# Fitting a nanobody to an FkbM family methyltransferase

A protein surface that mixes acidic, basic and aromatic side chains poses an awkward chemical problem. Charged groups give up water when a binder covers them and need polar partners in return, while the rings beside them need close packing. Here a nanobody (VHH) of 118 residues faces such a site on an FkbM family methyltransferase from Tannerella serpentiformis. All structures and outcomes below are computed predictions, and none has been tested by experiment.

Target sequence: MVFEKSEEVDVRTIDSWAAENKVTRIDAMWLDMQGSECATLQASPVIMKTVQVLYTEVNFEETYEGCILYDEYKEWLYSLGFKLVKSEFRWKEQGNALFVRQ

Starting nanobody: EVQLVESGGGLVQPGGSLRLSCTASGMIDNISSMGWYRQAPGNQRELAATITRRGLEIYADSVKGRFTISRDKNTVYLQMNSLKPEDTAVYYCHLRRSYYGYYDEDYWGQGTQVTVSS

The two are predicted to dock like this:
Amino acid sequence: MVFEKSEEVDVRTIDSWAAENKVTRIDAMWLDMQGSECATLQASPVIMKTVQVLYTEVNFEETYEGCILYDEYKEWLYSLGFKLVKSEFRWKEQGNALFVRQ
Amino acid sequence: EVQLVESGGGLVQPGGSLRLSCTASGMIDNISSMGWYRQAPGNQRELAATITRRGLEIYADSVKGRFTISRDKNTVYLQMNSLKPEDTAVYYCHLRRSYYGYYDEDYWGQGTQVTVSS
């Protein structure tokens, strides 16, 4: 939501939103953020620790300038204990992947 | 198949430094990452550091600021500074090959012992 006055628009992380709404866990997420998915999750380590199932858009090529590529996003998720369960290719450059925390 | 040859382990005093190296040979196309995992007695193997094809570096929180990973072609290095007794472990070189996300092939070195002790 953007106010009509010349006000600074607060950007909320998932962690700050969760704290405001007294949400302590999110077990499953579906992300389609056009290349910003990994950065969004990295900004919210508290909620991210609760996530067990992640269905996320992935990019095999740099479809958006500076976006994380699939093999990089996958390595980060593996470092957190996730495993890849399924991947689906929508286009040559993009797809979706399902990760589950072990 | 892929062969990984590791070196650089040893015994060092707390605060000391070691540099590990690992060279890959064989079927080394489609490398998505190379790096290092470690396993202390009684624990599960855990990531220390890895580097992706495009040079993105990923570190375990416990080693950030002290360890630096780098890669030159088929060789990956781990510079370990300010070593602590908690860093004592067998360090395994790891290489992952991926084919457009269809499947991963993981390869492991034989392990090299790093011991940090007075």

Numbering is sequential along each chain and follows no antibody scheme. Mutations always refer to the binder, whose binding loops are CDR1, CDR2 and CDR3. Each variant is made from the best design so far and compared with it.

## 1. S33H/R53N/L56Q

In CDR1, S33 hydrogen-bonds to target E75. In CDR2, R53 forms a salt bridge with target D71, and L56 rests against target E72. How does a variant with all three replaced compare with the start?

It probably performs far worse and is set aside. No reliable bound arrangement emerges, so the loss cannot be traced to a particular mutation.

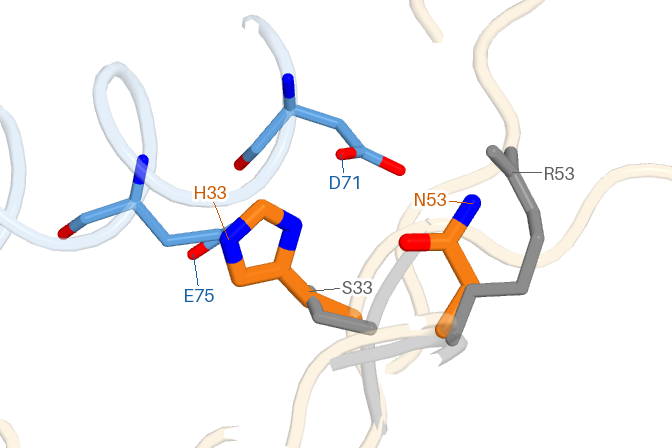
R53N and S33H are laid onto the earlier pose near target D71 and E75, with old side chains gray, new ones orange and target residues blue. Throughout, dashed lines are the polar contacts of just the one model drawn; the description keeps to bonds found in a majority of the models.

## 2. S33Y

The binder's small S33 sits against target E75 and hydrogen-bonds to it. Does tyrosine here reduce affinity?

Yes, predicted affinity falls sharply, and serine stays. The nanobody cannot be placed with confidence. A plausible reason is that tyrosine, although it keeps a hydroxyl, carries it on a ring too bulky for this close approach to the target helix.

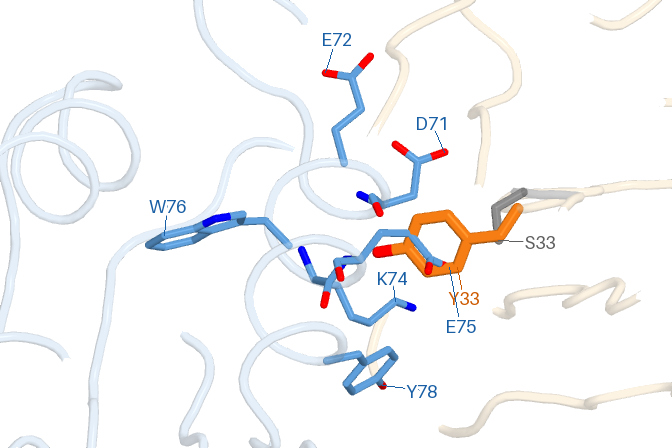
S33Y is overlaid on the earlier pose, among target D71, E72, K74, E75, W76 and Y78.

## 3. R53A/R54S/Y100F

Binder R53 pairs with target D71. Its neighbor R54 forms salt bridges with target E62 and E72, hydrogen-bonds to the C67 backbone and lies against L69. In CDR3, Y100 grazes target F60 and F89. Are these mutations likely to reinforce the interaction?

No, they are predicted to undermine it and are dropped. The binding geometry becomes uncertain. Removing arginines from an acidic patch could explain this, though neither is tested alone.

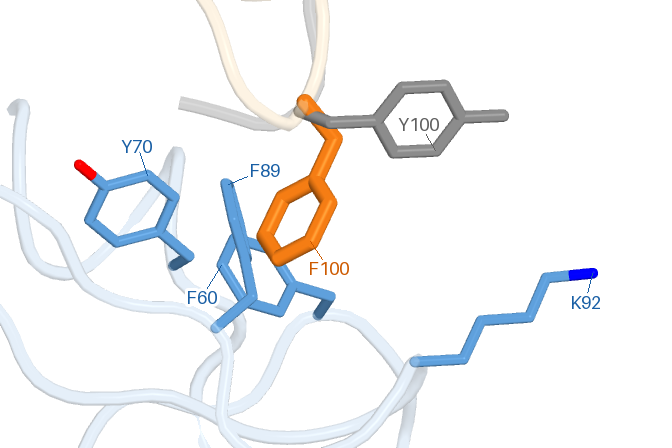
Y100F is superimposed on the earlier pose beside target F60, Y70, F89 and K92.

## 4. T50G/Y102F/D104R

T50 in CDR2 only brushes target E75. In CDR3, Y102 leans on target F89, while D104 forms a salt bridge with target K74 and a hydrogen bond with Y78. What is the impact of changing all three?

Strongly negative, the prediction says, so the starting design stands. No dependable complex is found. Arginine at binder position 104 may repel the target lysine, but the other mutations could contribute.

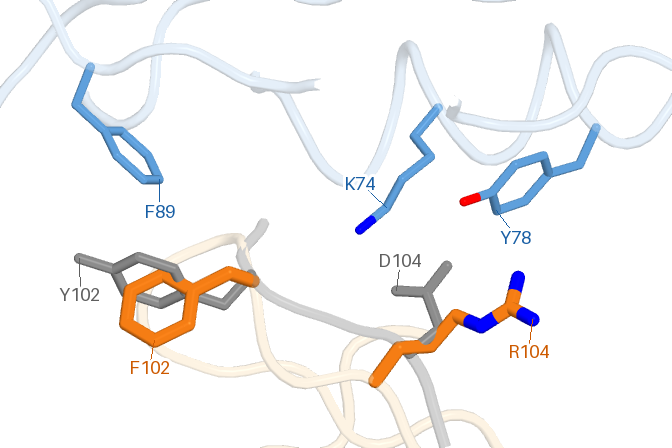
D104R and Y102F are laid onto the earlier pose with target K74, Y78 and F89.

## 5. D104V

This time only binder D104, the partner of target K74 and Y78, changes. Is valine affinity-enhancing, affinity-reducing or neutral?

It is predicted to be severely affinity-reducing and is not kept. Although no trustworthy pose remains, the single mutation shows that this position matters in its own right. Valine's side chain offers neither charge nor hydrogen bonding, which suggests that the carboxylate is the valuable feature.

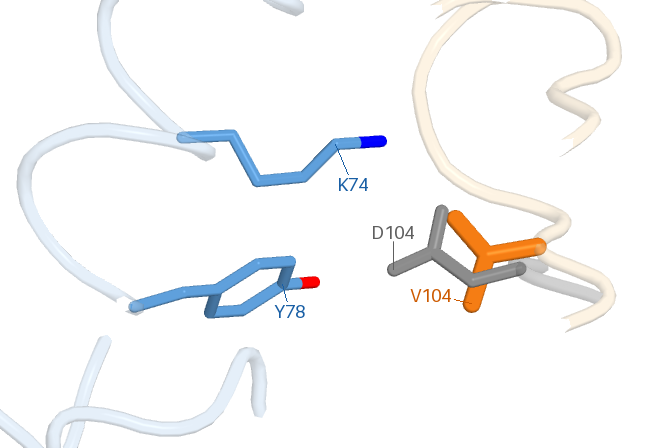
D104V is overlaid on the earlier pose next to target K74 and Y78.

## 6. R53W/G101P/D104H

Binder R53 pairs with target D71, the backbone of G101 in CDR3 hydrogen-bonds to target S87, and binder D104 engages target K74 and Y78. Does replacing them strengthen, weaken or preserve binding?

It weakens binding greatly, by the computed estimate, and the variant is discarded. Its placement is unresolved. Losing the aspartate may be enough, and proline also restricts the loop and removes a backbone hydrogen-bond donor.

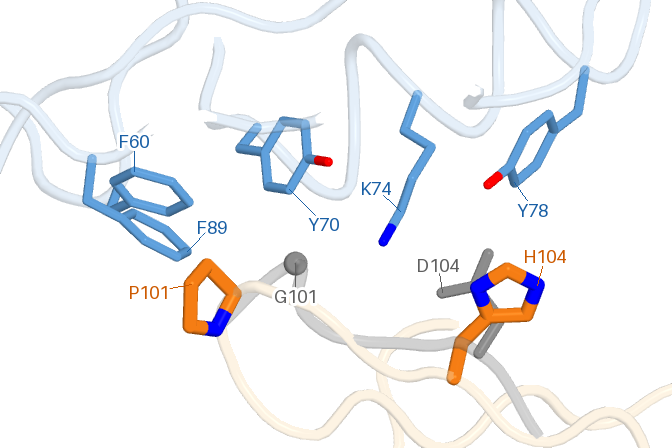
G101P and D104H are superimposed on the earlier pose near target F60, Y70, K74, Y78 and F89.

## 7. S32A

S32 in CDR1 lies against target D71. How does the alanine variant compare with the best design so far?

It probably matches it, and serine is retained. Alanine makes the same contact, so the hydroxyl appears dispensable. Elsewhere, the backbone hydrogen bond from binder G101 to target S87 disappears without evident cost.

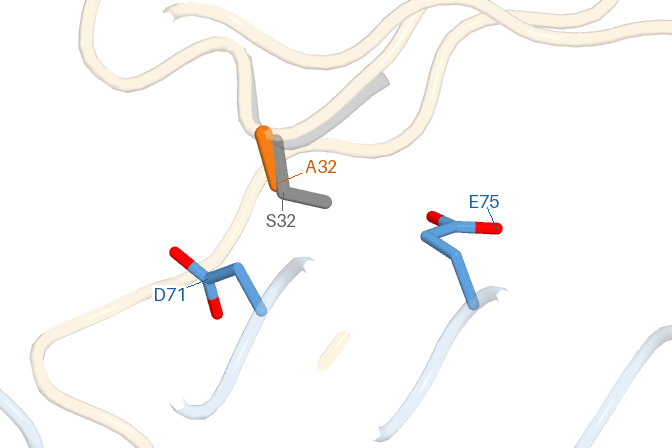
S32A is shown with target D71 and E75.

## 8. S33G/S98K/Y102V

Binder S33 hydrogen-bonds to target E75. In CDR3, S98 hydrogen-bonds to target K74 and Y102 rests on target F89. Do these mutations reduce affinity?

Yes, modelled affinity drops steeply, and none is kept. There is no convincing pose to inspect. A lysine facing target K74 could be repelled, and glycine and valine offer less contact surface, but these effects cannot be separated.

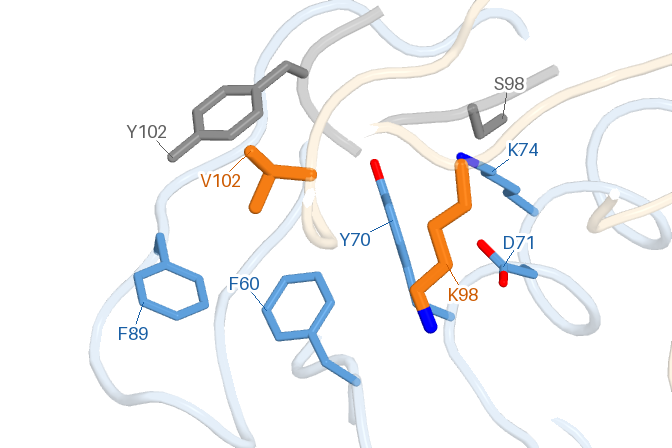
Y102V and S98K appear with target F60, Y70, D71, K74 and F89.

## 9. Y100R

Y100 in CDR3 makes only glancing contact with the target's loop residues F60 and F89. Is arginine likely to reinforce the interaction?

Yes, the interaction is predicted to be reinforced, and this becomes the best design so far. R100 lies along target F60, forms a salt bridge with E61 and hydrogen-bonds to the K92 backbone. Arginine seems to suit the spot because its long stem can cover a ring while its charged tip reaches polar partners beyond.

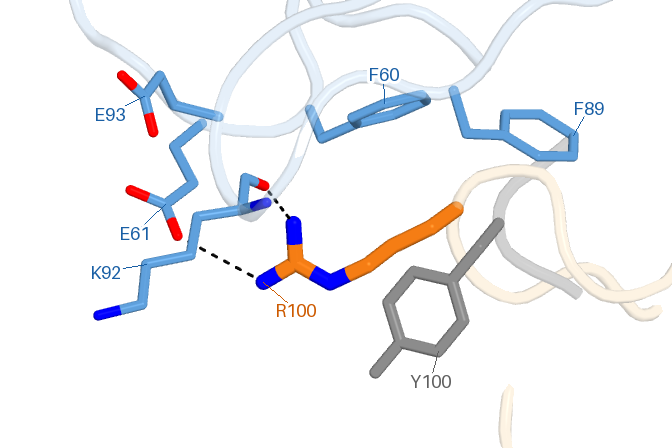
Y100R is shown among target F60, E61, F89, K92 and E93.

## 10. R100G

The binder's new R100 touches target F60, E61 and the K92 backbone. What impact does glycine here have on binding?

A negative one, according to the prediction, so arginine stays. G100 merely skims target F89, and a regained hydrogen bond between binder T52 and target E72 does not compensate. The side chain's contacts therefore appear useful, although glycine may also loosen the loop.

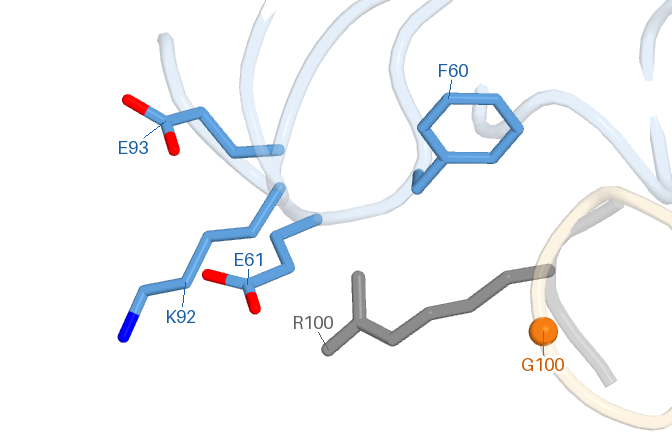
R100G appears beside target F60, E61, K92 and E93.

## 11. S33N/L56Y/R96H

Binder S33 hydrogen-bonds to target E75, and binder L56 touches target E72. R96 in CDR3 forms a salt bridge with target E75 and rests against Y78. Does this combination enhance affinity, reduce it or leave it alone?

It reduces predicted affinity by a wide margin and is set aside. No reliable pose results. Changing partners of target E75 together may disturb its bonding, but no single mutation can be blamed.

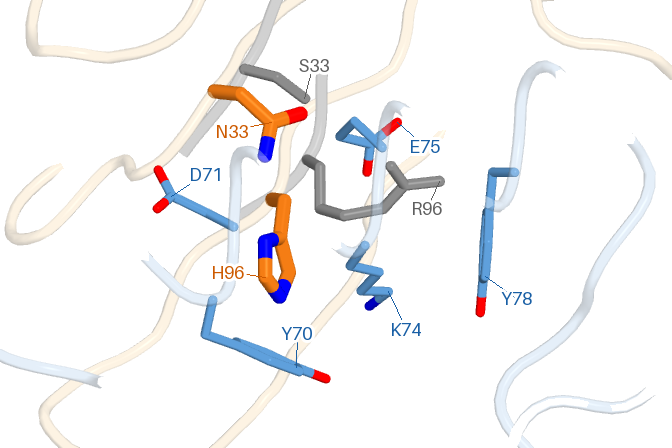
R96H and S33N are shown with target Y70, D71, K74, E75 and Y78.

## 12. R96K/G101A/D104G

Within CDR3, R96 engages target E75 and Y78, G101 lightly touches target F60 and F89, and D104 pairs with target K74. Is binding strengthened, weakened or preserved when all three change?

It is much weakened, by this prediction, and the variant is dropped. The complex is poorly defined. Lysine preserves the positive charge, whereas glycine removes the carboxylate, making D104G a likely contributor in light of variant 5.

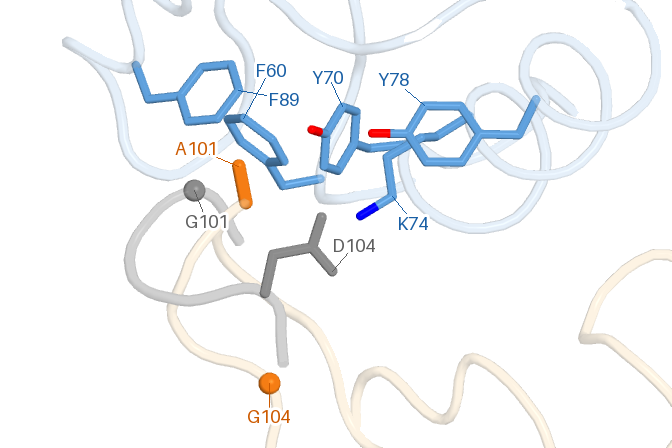
G101A and D104G appear near target F60, Y70, K74, Y78 and F89.

## 13. T52I/I58F/D104R

In CDR2, T52 nestles against target E72 and E75, and I58 against target E75 and W76. Binder D104 pairs with target K74. How does this variant compare with the best design so far?

It probably falls far short and is not carried forward. No credible placement is found. Charge reversal opposite target K74 could again account for the loss, so little can be learned about the larger CDR2 side chains.

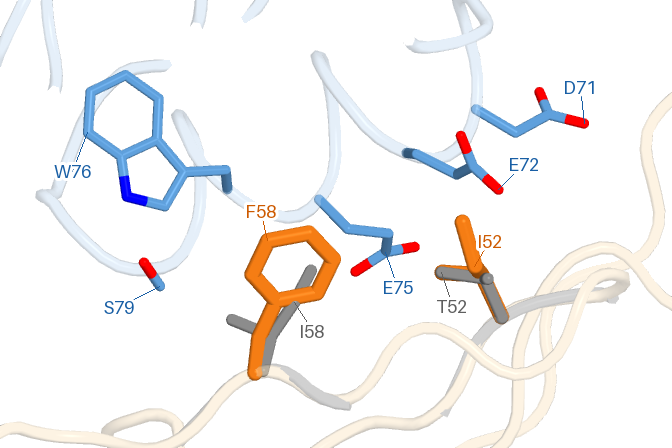
I58F and T52I are laid onto the earlier pose with target D71, E72, E75, W76 and S79.

## 14. L56Y/R96H/G101D

Binder L56 touches target E72, binder R96 engages target E75 and Y78, and binder G101 just reaches target F60 and F89. Does this set of mutations reduce affinity?

No, predicted affinity rises, and all three are carried forward. Y56 hydrogen-bonds to target Q42 and covers I68 and E72. H96 hydrogen-bonds to target E75 and sits against it and Y78. D101 hydrogen-bonds to target S87 and contacts F89. Among other shifts, binder S32 and T52 gain hydrogen bonds to target E75 and E72 respectively, while binder R100 loses its salt bridge.

Variant 11 also contains L56Y/R96H, so the difference lies in adding G101D, keeping binder S33, or both. The aspartate may help by anchoring CDR3 to the target strand.

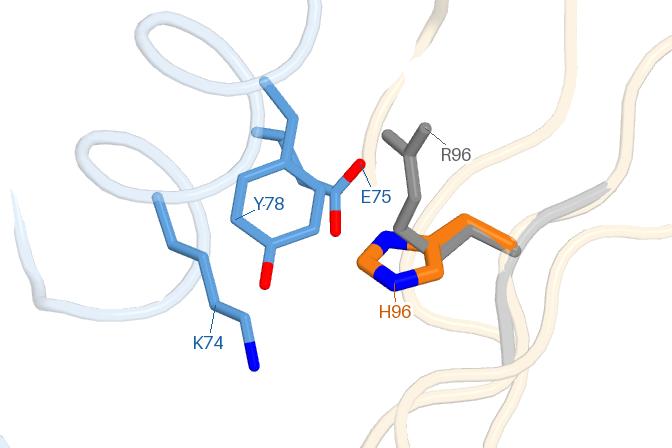
R96H is shown with target K74, E75 and Y78, with the old binder laid onto the new pose.

## 15. R97E

R97 in CDR3 has no consistent contact with the target. Is reversing its charge likely to reinforce the interaction?

No, the predicted interaction is left much as it is, and arginine stays. Glutamate finds no steady partner either. Charge probably matters little at a position that does not engage the target, even within a binding loop.

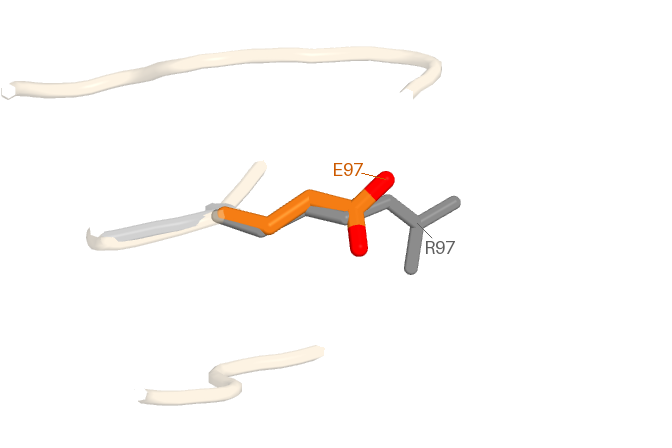
R97E is shown with no target residue near enough to draw.

## 16. N30S/S33N/R100Y

In CDR1, N30 has no lasting target contact and S33 hydrogen-bonds to target E75. Binder R100 now rests on target F60, with its backbone hydrogen-bonded to target Y70 and K74. What is the impact of mutating all three?

Positive, by the prediction, making this the best design so far. S30 still has no steady partner, and N33 keeps the bond to target E75. Y100 preserves the backbone bonds and lies against both target F60 and F89. Binder Y37 gains contact with target S79, and binder D104 regains its salt bridge to target K74, while binder S32 and Y56 lose their hydrogen bonds to the target.

The tyrosine that only grazed these rings at the start may fit better in the altered CDR3, although its contribution is not isolated.

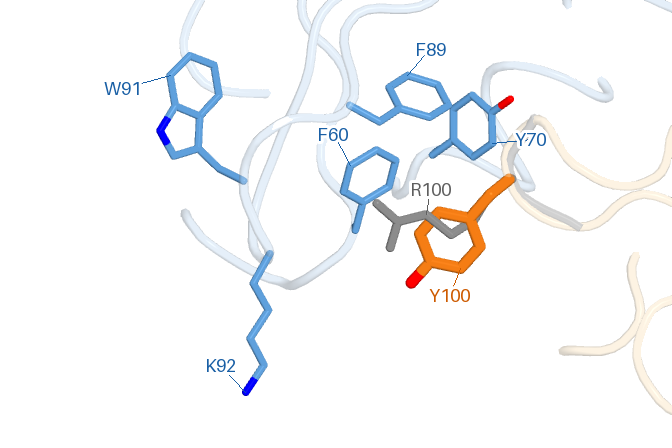
R100Y appears among target F60, Y70, F89, W91 and K92.

## 17. D101L

Binder D101 hydrogen-bonds to target S87 and sits against it and F89. Is leucine affinity-enhancing, affinity-reducing or neutral?

It is computed to be strongly affinity-reducing, so aspartate stays. L101 touches target F60, Y70, S87, E88 and F89, but the hydrogen bond is gone. Binder N33 and T52 lose their packing against target E75, and binder Y37 leaves target S79, although binder R54 and Y56 gain polar contacts. Broader local contact apparently cannot make up for a lost polar anchor and a disturbed fit along the helix.

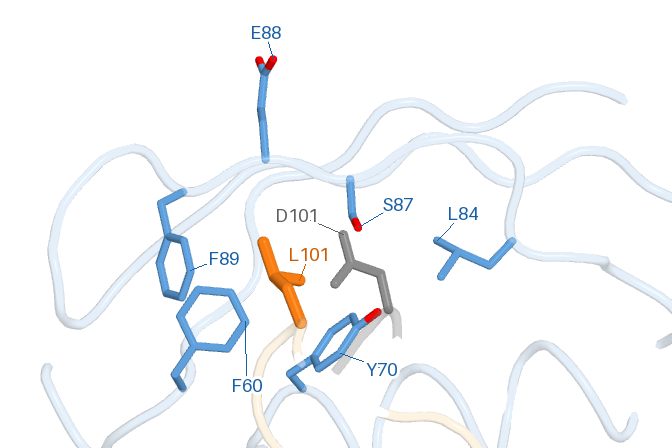
D101L is shown with target F60, Y70, L84, S87, E88 and F89.

## 18. D106T

D106, late in CDR3, forms a salt bridge with K83 on a target strand. Does threonine strengthen, weaken or preserve binding?

It preserves binding, by the computed estimate, and the design stays unchanged. T106 scarcely reaches target K83. The salt bridge may be worth little because water can satisfy these charges about as well.

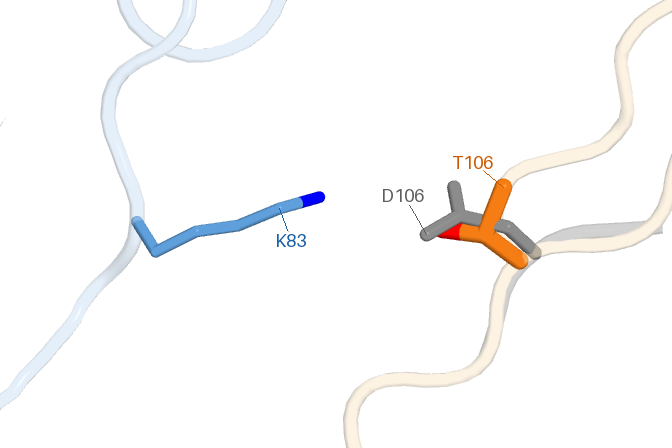
D106T appears beside target K83.

## 19. D101Y

Binder D101 contacts target F89 and hydrogen-bonds to S87. How does a tyrosine variant compare with the best design so far?

It probably performs far worse and is not kept. Y101 meets target F89 but loses S87. As with leucine, binder N33, Y37 and T52 lose packing on the helix, while binder Y56 regains its bond to target Q42. The repeated pattern suggests that a larger, uncharged residue here shifts how the whole nanobody sits.

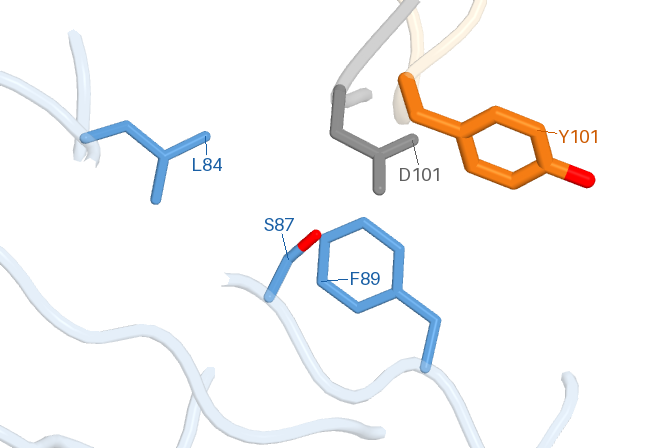
D101Y is shown with target L84, S87 and F89.

## The resulting design

The best design overall is variant 16, predicted to be far better than the start. It carries N30S/S33N/L56Y/R96H/G101D, with binder position 100 back at its original tyrosine, and its interface is modelled with confidence.

Final nanobody: EVQLVESGGGLVQPGGSLRLSCTASGMIDSISNMGWYRQAPGNQRELAATITRRGYEIYADSVKGRFTISRDKNTVYLQMNSLKPEDTAVYYCHLHRSYYDYYDEDYWGQGTQVTVSS

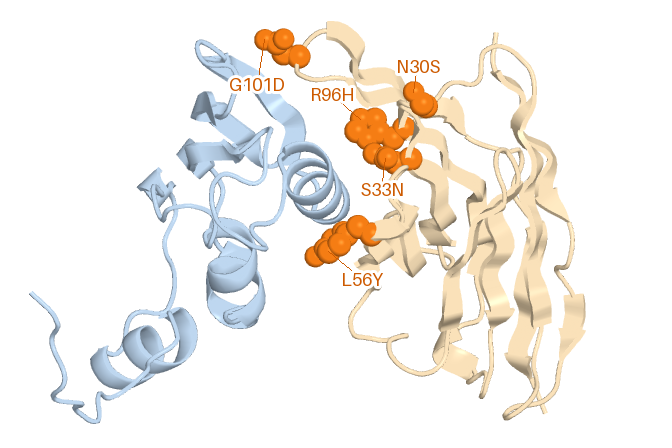
The whole final complex shows the target in pale blue and the binder in pale orange, with side chains that differ from the start as orange spheres.

## What this target wants from a binder

The predictions most clearly favor aspartate at binder position 104, facing target K74 and Y78, and at binder position 101, facing target S87. At binder position 100 they favor a side chain large enough to cover target F60, either arginine or tyrosine depending on its surroundings.

Along the acidic helix, the favored design sets binder R53 and R54 against target D71 and E72, and compact polar residues (N33, T52 and H96) around target E75. Binder Y56 and I58 and framework residues Y37 and L47 add packing. Most of these are never tested alone, so their individual worth is less certain. Binder positions 32, 97 and 106 tolerate the substitutions tried.

The predictions argue against a bulky ring at binder position 33, glycine at 100, leucine or tyrosine at 101, and any tested replacement of D104. Overall, they favor keeping well-placed polar partners over trading them for more nonpolar contact.